# Designing a nanobody against a tail assembly chaperone

A lone tryptophan marks one end of the binding site on this tail assembly chaperone, where a helical surface rich in acidic and hydrophobic residues lies beside a β-strand. A nanobody directed at this site was modified in steps, each compared with the best design so far, called the reference. All structures and outcomes were computed, so they are predictions of binding rather than measurements.

Target sequence: MFDVTTLSKRYFGLRLTVEADDGKRDIDLEIEPPKLKTMKRLMALSKSGEDENQIDMLTDAMQKLLSKNKSGYKVPRELIEELNFDELQAILEAFLSWIAEVQNQKN

Starting nanobody: QVQLQESGGGLVQAGGSLRLSCAASGRIDSSYAMAWFRQTPGKEREFVAAIILSRGIQLYADSVKGRLTISRGNAKNTVSLQMNVLKPDDTAVYYCAAIRYRSGSRYAYWGQGTQVTVSS

Predicted complex (target, then binder):
Amino acid sequence: MFDVTTLSKRYFGLRLTVEADDGKRDIDLEIEPPKLKTMKRLMALSKSGEDENQIDMLTDAMQKLLSKNKSGYKVPRELIEELNFDELQAILEAFLSWIAEVQNQKN
Amino acid sequence: QVQLQESGGGLVQAGGSLRLSCAASGRIDSSYAMAWFRQTPGKEREFVAAIILSRGIQLYADSVKGRLTISRGNAKNTVSLQMNVLKPDDTAVYYCAAIRYRSGSRYAYWGQGTQVTVSS
Repeated sequence: MFDVTTLSKRYFGLRLTVEADDGKRDIDLEIEPPKLKTMKRLMALSKSGEDENQIDMLTDAMQKLLSKNKSGYKVPRELIEELNFDELQAILEAFLSWIAEVQNQKN
Repeated sequence: QVQLQESGGGLVQAGGSLRLSCAASGRIDSSYAMAWFRQTPGKEREFVAAIILSRGIQLYADSVKGRLTISRGNAKNTVSLQMNVLKPDDTAVYYCAAIRYRSGSRYAYWGQGTQVTVSS
């Protein structure tokens, strides 16, 4: 019998600290592998320039990506908007590097 | 020009711990991400962990989450990888990388690597 629970246990980890009313708080996310449509959009946006439309689209795509996580946490757009373009690119590259590893494994 | 030097590798028993360090020389500022990758013979280099220096955002592959922790080191321009509950599957050469994006261009520098061997 095919074990679907093993196939569904792949998550990318992201931890960041945000300001909260009672001090600093750590947010730990376990990001689900994205659907093909989302991957195509992210790859296209990762190559784009820095005009306002492309930055907004990348911000939207990143918010949606990070909000698909094990705990069901919906990432506020404001949290993404605090990151500059280079920071978003770094997160995306690490994520894509992990996805490439997952695709190379025959499980 | 950035040069990276890894240290802290070695031989350890399964269940044990090691702490890798990566020291950067040259001009590293908060625009960089520092990362660890690992590679076993015959396989592609795989992502392990990264820290985005401007905000301290930590990123982890699922294979290591909960066991490995990336952080800024005590010394200036240093990052560490704390490795706990090591398994034989963690045996690899571990490479440090410094990665920066500028105007859509990617710049990456790599260290020479440090061997980690985990025995049963």

Numbering runs sequentially along each chain rather than following an antibody scheme. All substitutions were in the nanobody.

In the starting model, the nanobody's CDR2 loop spanned the target's strand and helical surface, while CDR3 lay against the helix from Gln89 to Glu93. In the nanobody framework, Phe47 rested on target Phe12 and Ala94, and Asp62 hydrogen-bonded to the tryptophan, Trp98.

## Step 1: Q58E

Q58E, in CDR2, increased predicted affinity. Gln58 had packed against target Arg15 and shared a backbone hydrogen bond with it. Glu58 kept both interactions and added a salt bridge. Glutamate has nearly the shape of glutamine, so it probably supplied a complementary charge without disturbing the fit. This variant became the reference.

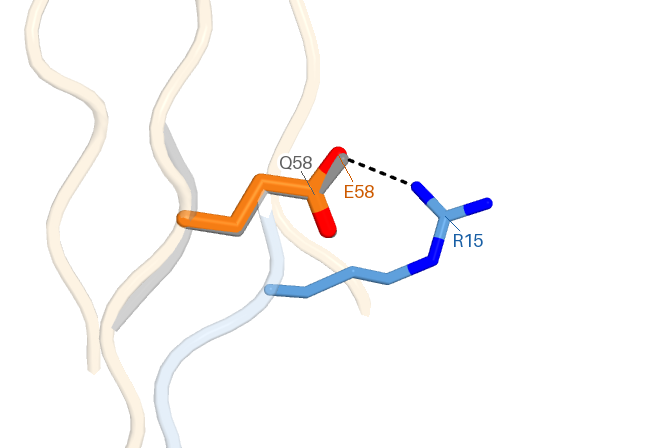
Q58E beside target Arg15, with the old side chain gray, the new one orange and target residues blue. The close-ups each come from a single predicted structure, whose polar contacts are dashed; the discussion ignores those that don't recur across predictions.

## Step 2: I52V + R106I

With I52V + R106I, the nanobody was predicted to bind far more weakly. In CDR2, Ile52 had packed against target Glu87, Ala90 and Ile91, while in CDR3, Arg106 had formed a salt bridge with target Glu93. The variant could not be placed confidently, leaving its contacts unknown. Valine is a carbon smaller and isoleucine is uncharged, so lost packing, lost charge pairing or both could have been responsible.

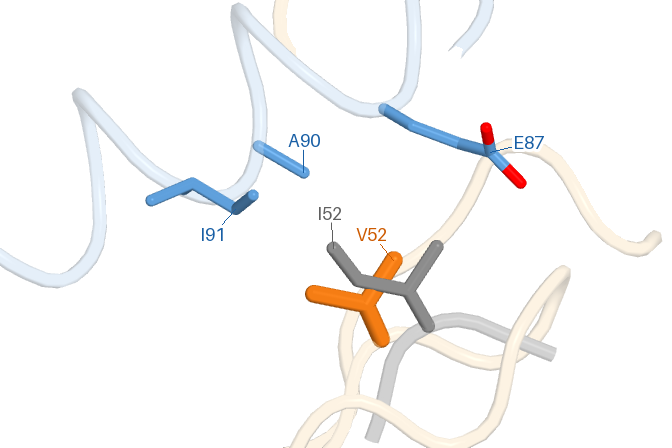
I52V with target Glu87, Ala90 and Ile91.

## Step 3: R55A + Y101I

R55A + Y101I gave a much poorer predicted binder, with no reliable pose. Arg55 in CDR2 had formed a salt bridge with target Glu87, hydrogen-bonded to the backbone of Glu82 and packed on Leu83. Tyr101 in CDR3 had covered target Asp86, Gln89, Ala90 and Glu93, hydrogen-bonding to the last. Neither new side chain can make such polar bonds, but this step could not apportion the loss.

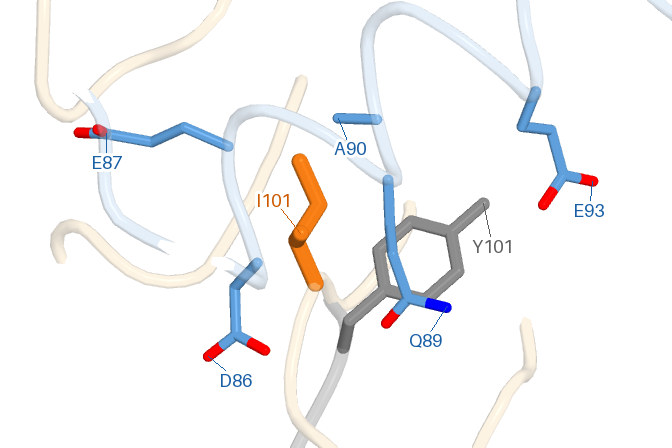
Y101I, overlaid on the earlier design's pose, with target Asp86, Glu87, Gln89, Ala90 and Glu93.

## Step 4: I52F + E58Q

I52F + E58Q was predicted to destabilize the complex severely. Restoring glutamine removed the charge that paired with target Arg15, and phenylalanine brought a rigid ring to the helix contact. No convincing binding mode emerged. Since the starting design had bound with Gln58 in its model, suspicion fell mainly on Phe52.

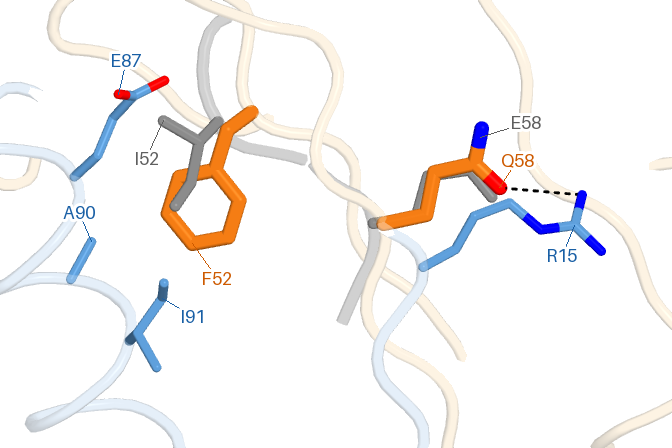
I52F + E58Q with target Arg15, Glu87, Ala90 and Ile91.

## Step 5: R55G

Predicted affinity fell sharply with R55G, and the pose became uncertain. Glycine has no side chain to reach target Glu82, Leu83 or Glu87, and it also makes a loop more flexible. Removing this arginine was thus enough to cause a large loss, with Tyr101 still in place.

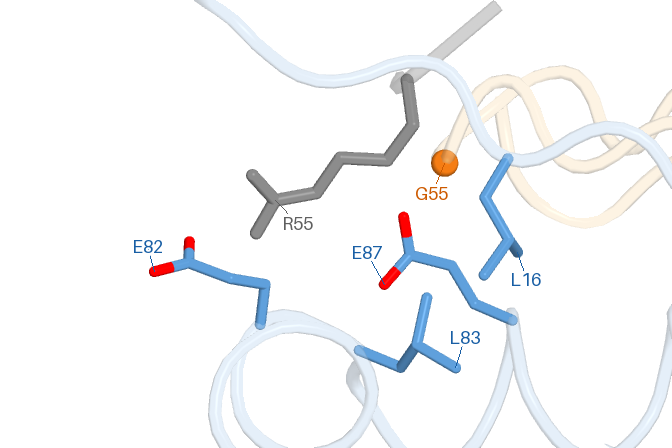
R55G with target Leu16, Glu82, Leu83 and Glu87.

## Step 6: S103P + R106Y

S103P + R106Y, both in CDR3, was predicted to diminish binding greatly. Ser103 had only grazed target Glu50 and Asp86, whereas Arg106 had paired with Glu93. Tyrosine lacks the charge for that pairing, and proline may have distorted the loop. Without a dependable model of the complex, neither explanation could be preferred.

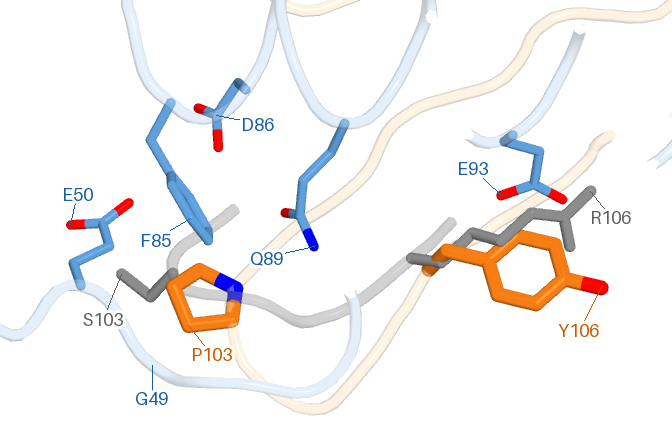
S103P + R106Y, overlaid on the earlier design's pose, near target Glu50, Asp86, Gln89 and Glu93.

## Step 7: G104S + R106H

The G104S + R106H variant was a far poorer predicted binder and had no trustworthy pose. Gly104 had made only marginal contact with target Glu50, Phe85 and Gln89, but glycine permits backbone angles that serine disfavors. Histidine, shorter than arginine and mostly neutral, would be a weak partner for target Glu93. Either could have mattered.

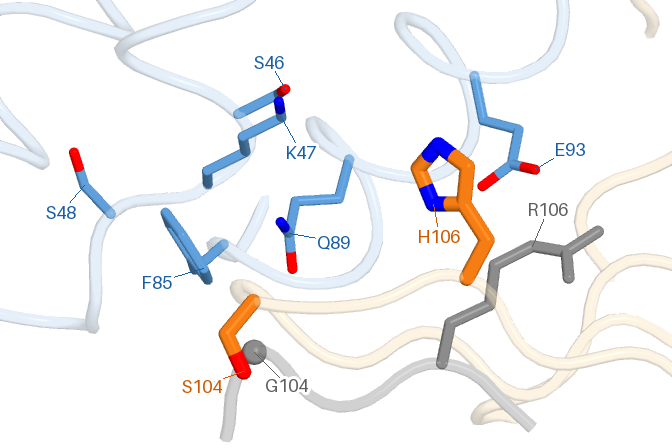
G104S + R106H, overlaid on the earlier design's pose, near target Lys47, Phe85, Gln89 and Glu93.

## Step 8: G56D + Y107T

With G56D + Y107T, the nanobody was predicted to bind more tightly. In CDR2, Asp56 only brushed target Arg15, as glycine had. Position 107 in CDR3 made no persistent target contact as either tyrosine or threonine, and nanobody Leu59 lost its packing on target Ala94.

These contacts did not explain the gain. Longer-range attraction to Arg15 or altered loop conformations were possible, but neither substitution was tested alone. Both joined Q58E in the new reference.

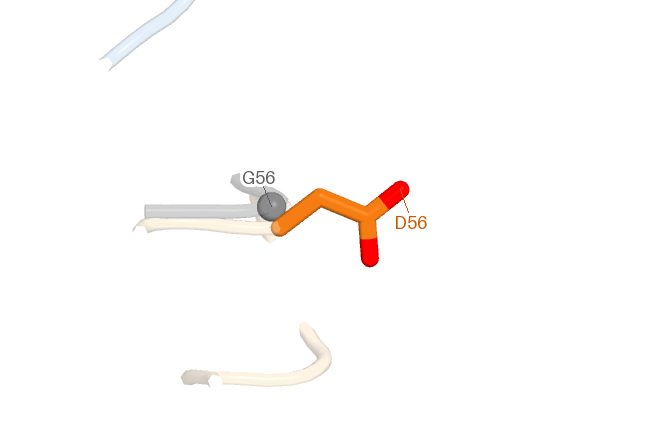
G56D, with no target residue near enough to be drawn.

## Step 9: I52F + E58Q

Applied to the new reference, I52F + E58Q again lowered predicted affinity drastically. Ile52 had been packing on target Ala90 and Ile91, and Glu58 had kept its salt bridge to Arg15. The variant had no well-defined pose, so the substitutions from step 8 did not compensate for this pair.

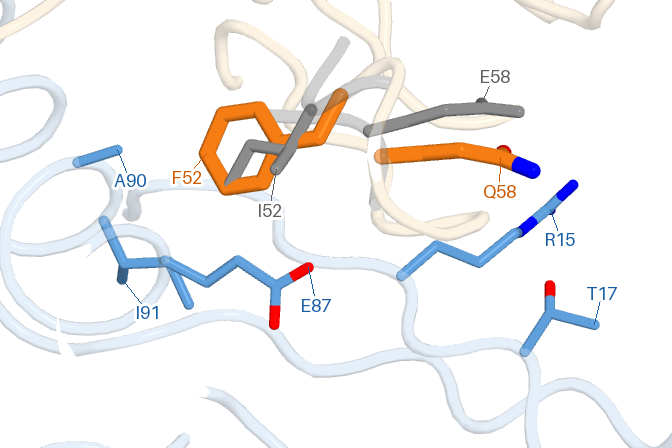
I52F + E58Q with target Arg15, Thr17, Glu87, Ala90 and Ile91.

## Step 10: I52F

I52F alone was predicted to weaken binding greatly. Even with Glu58 retained, no confident placement was found, so phenylalanine was sufficient to account for the losses in steps 4 and 9. Its flat ring probably fitted poorly where the compact isoleucine had met target Ala90 and Ile91.

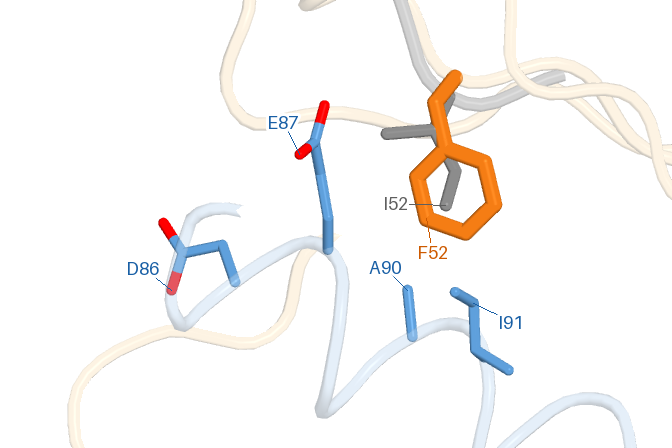
I52F with target Asp86, Glu87, Ala90 and Ile91.

## Step 11: L59V + R102L

L59V + R102L produced a much poorer predicted binder, whose position on the target was unresolved. Leu59 in CDR2 had bridged target Phe12 and Leu14 on the strand and Ile91 on the helix. Arg102 in CDR3 had scarcely reached target Asp86. The shorter valine may have failed to fill the hydrophobic patch, although a contribution from Leu102 could not be excluded.

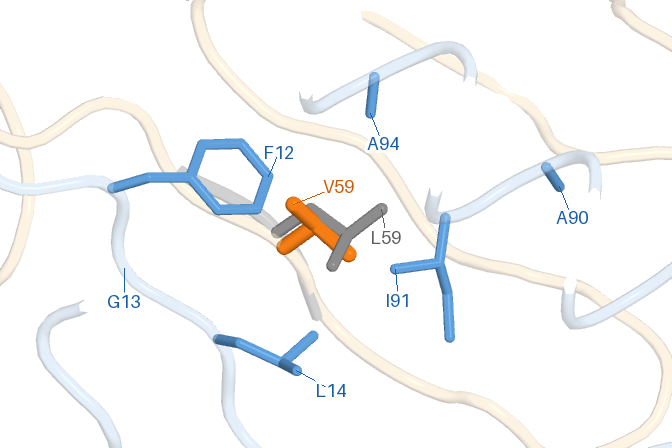
L59V with target Phe12, Leu14, Ile91 and Ala94.

## Step 12: R55Y

R55Y was predicted to destabilize the complex strongly. In this reference, Arg55 packed on target Leu16 and Leu83 while bonding to Glu87 and the Glu82 backbone. Tyrosine offers bulk and a hydrogen-bond donor but no positive charge. The pose was unreliable, suggesting that those features could not stand in for arginine.

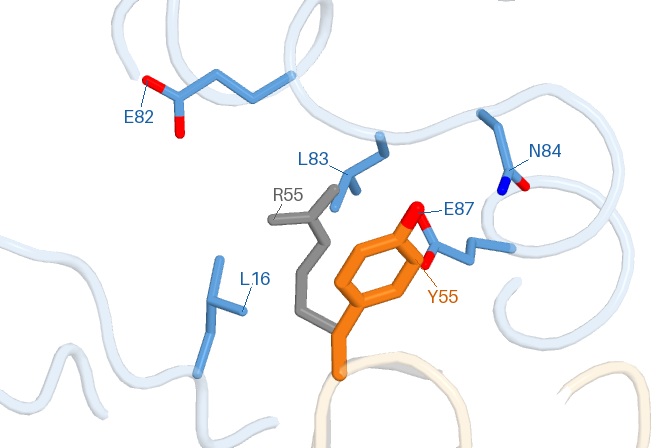
R55Y, overlaid on the earlier design's pose, with target Leu16, Glu82, Leu83 and Glu87.

## Step 13: R102N

R102N left predicted affinity essentially unchanged. Like arginine, Asn102 made only glancing contact with target Asp86. Nanobody Ser54 gained packing on target Glu87, and the backbone of nanobody Ser103 gained a hydrogen bond to Asp86, without net benefit. The charge at position 102 therefore appeared dispensable, which pointed tentatively to Val59 as the problem in step 11. The reference was kept.

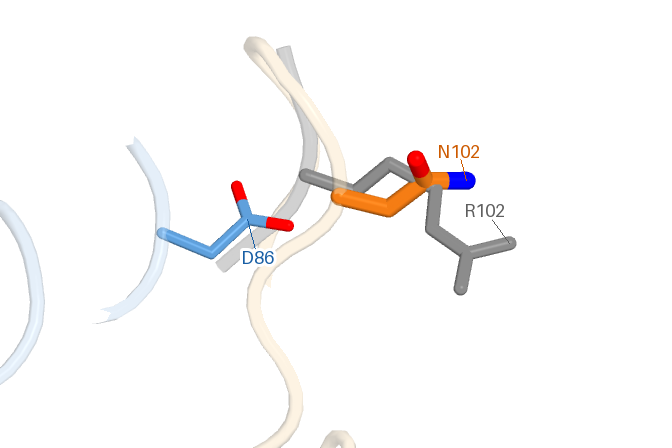
R102N beside target Asp86.

## Step 14: R55H

With R55H, predicted binding was far weaker and the pose ill defined. Histidine can donate hydrogen bonds, but it is short and usually uncharged. Like glycine and tyrosine, it probably could not engage target Glu87 and the Glu82 backbone together as arginine had.

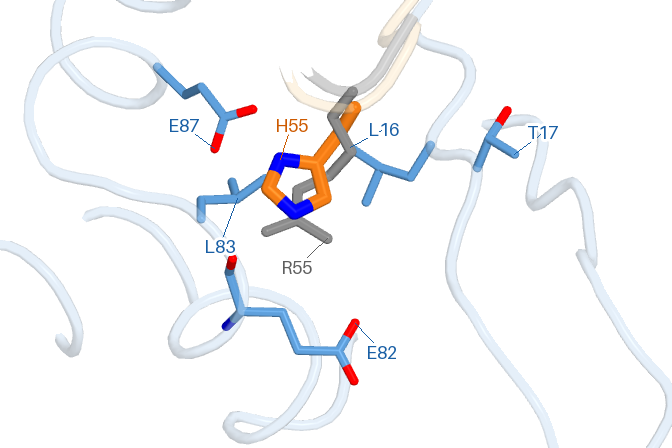
R55H with target Leu16, Glu82, Leu83 and Glu87.

## Step 15: I57L

I57L, in CDR2, caused a steep decrease in predicted affinity. Ile57 had nestled against target Leu14, Leu16 and Ile91, whereas the variant could not be positioned with confidence. Leucine has the same volume but branches one carbon farther from the backbone. Shape, or isoleucine's preference for an extended backbone, therefore seemed to matter beyond hydrophobicity.

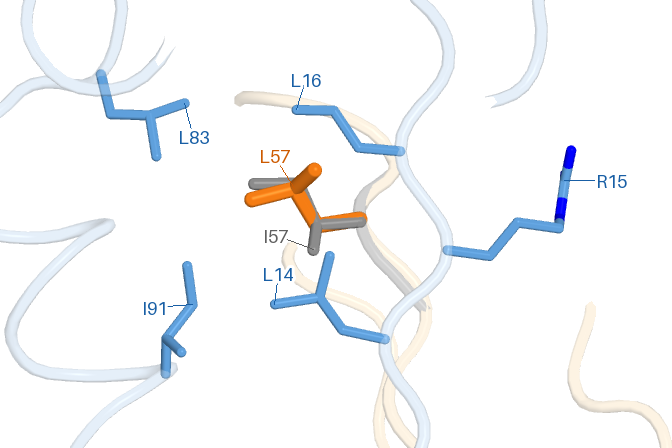
I57L, overlaid on the earlier design's pose, with target Leu14, Leu16, Leu83 and Ile91.

## Step 16: L59I + R106A

L59I + R106A was predicted to diminish binding severely and yielded no credible pose. Arg106 no longer had a stable target contact in this reference, while Leu59 still packed on target Phe12, Leu14 and Ile91. Isoleucine, like valine, branches next to the backbone and may have fitted this patch badly. An indirect effect of Ala106 on CDR3 remained possible.

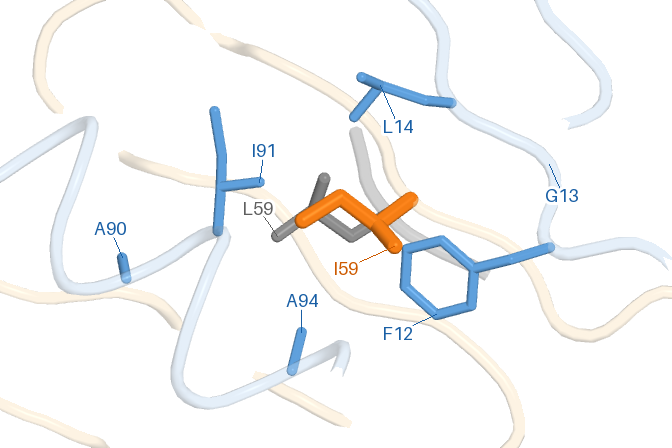
L59I with target Phe12, Leu14, Ile91 and Ala94.

## Step 17: I52M

I52M made the nanobody a much poorer predicted binder, with an uncertain binding mode. Methionine is hydrophobic but longer, unbranched and more flexible than isoleucine. Taken with the phenylalanine and valine variants, this suggested that the contact with target Ala90 and Ile91 required a particular size and shape.

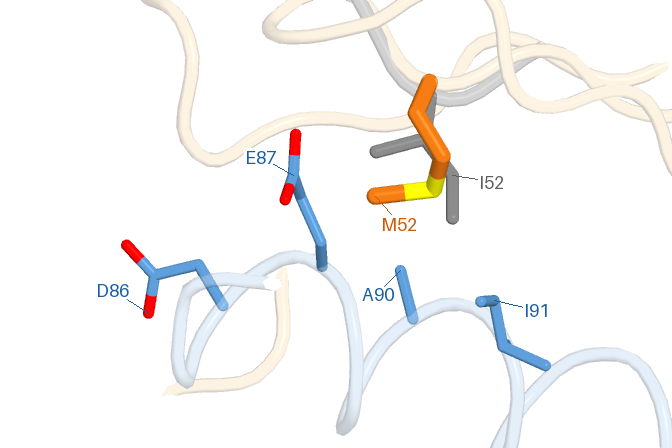
I52M with target Asp86, Glu87, Ala90 and Ile91.

## The final design and what the target favors

The best design was the reference from step 8, carrying G56D + Q58E + Y107T. It was a better predicted binder than the starting nanobody, and its interface was modelled with moderate confidence.

Final nanobody: QVQLQESGGGLVQAGGSLRLSCAASGRIDSSYAMAWFRQTPGKEREFVAAIILSRDIELYADSVKGRLTISRGNAKNTVSLQMNVLKPDDTAVYYCAAIRYRSGSRTAYWGQGTQVTVSS

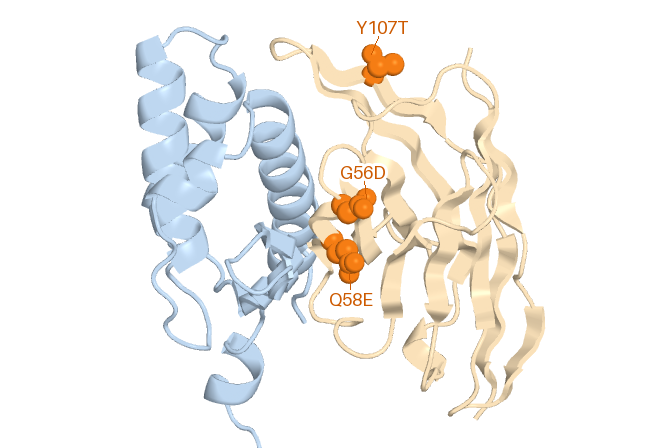
The final complex, with the target pale blue, the nanobody pale orange and side chains that differ from the start as orange spheres.

The predictions favored an interface carried by CDR2, with closely fitted aliphatic side chains against target Leu14, Leu16, Ala90 and Ile91. These were nanobody Ile52, Ile57 and, less certainly because it was never changed alone, Leu59. Complementary charges flanked them: a long, positive arginine at nanobody position 55 for target Glu87, and a glutamate at 58 for target Arg15. Asp56 and Thr107 were favored as a pair, for unclear reasons.

The nanobody framework supported this core, with Phe47 on target Phe12, Asp62 paired with target Arg10, and Lys65 paired with target Asp28, although none was varied. In CDR3, position 102 tolerated asparagine. Tyr101 and Arg106 were replaced only in double substitutions, all unfavorable, so their individual importance remained open.

Above all, the predictions argued against removing the charge and reach of Arg55 or reshaping the hydrophobic core, even by an exchange as conservative as isoleucine to leucine.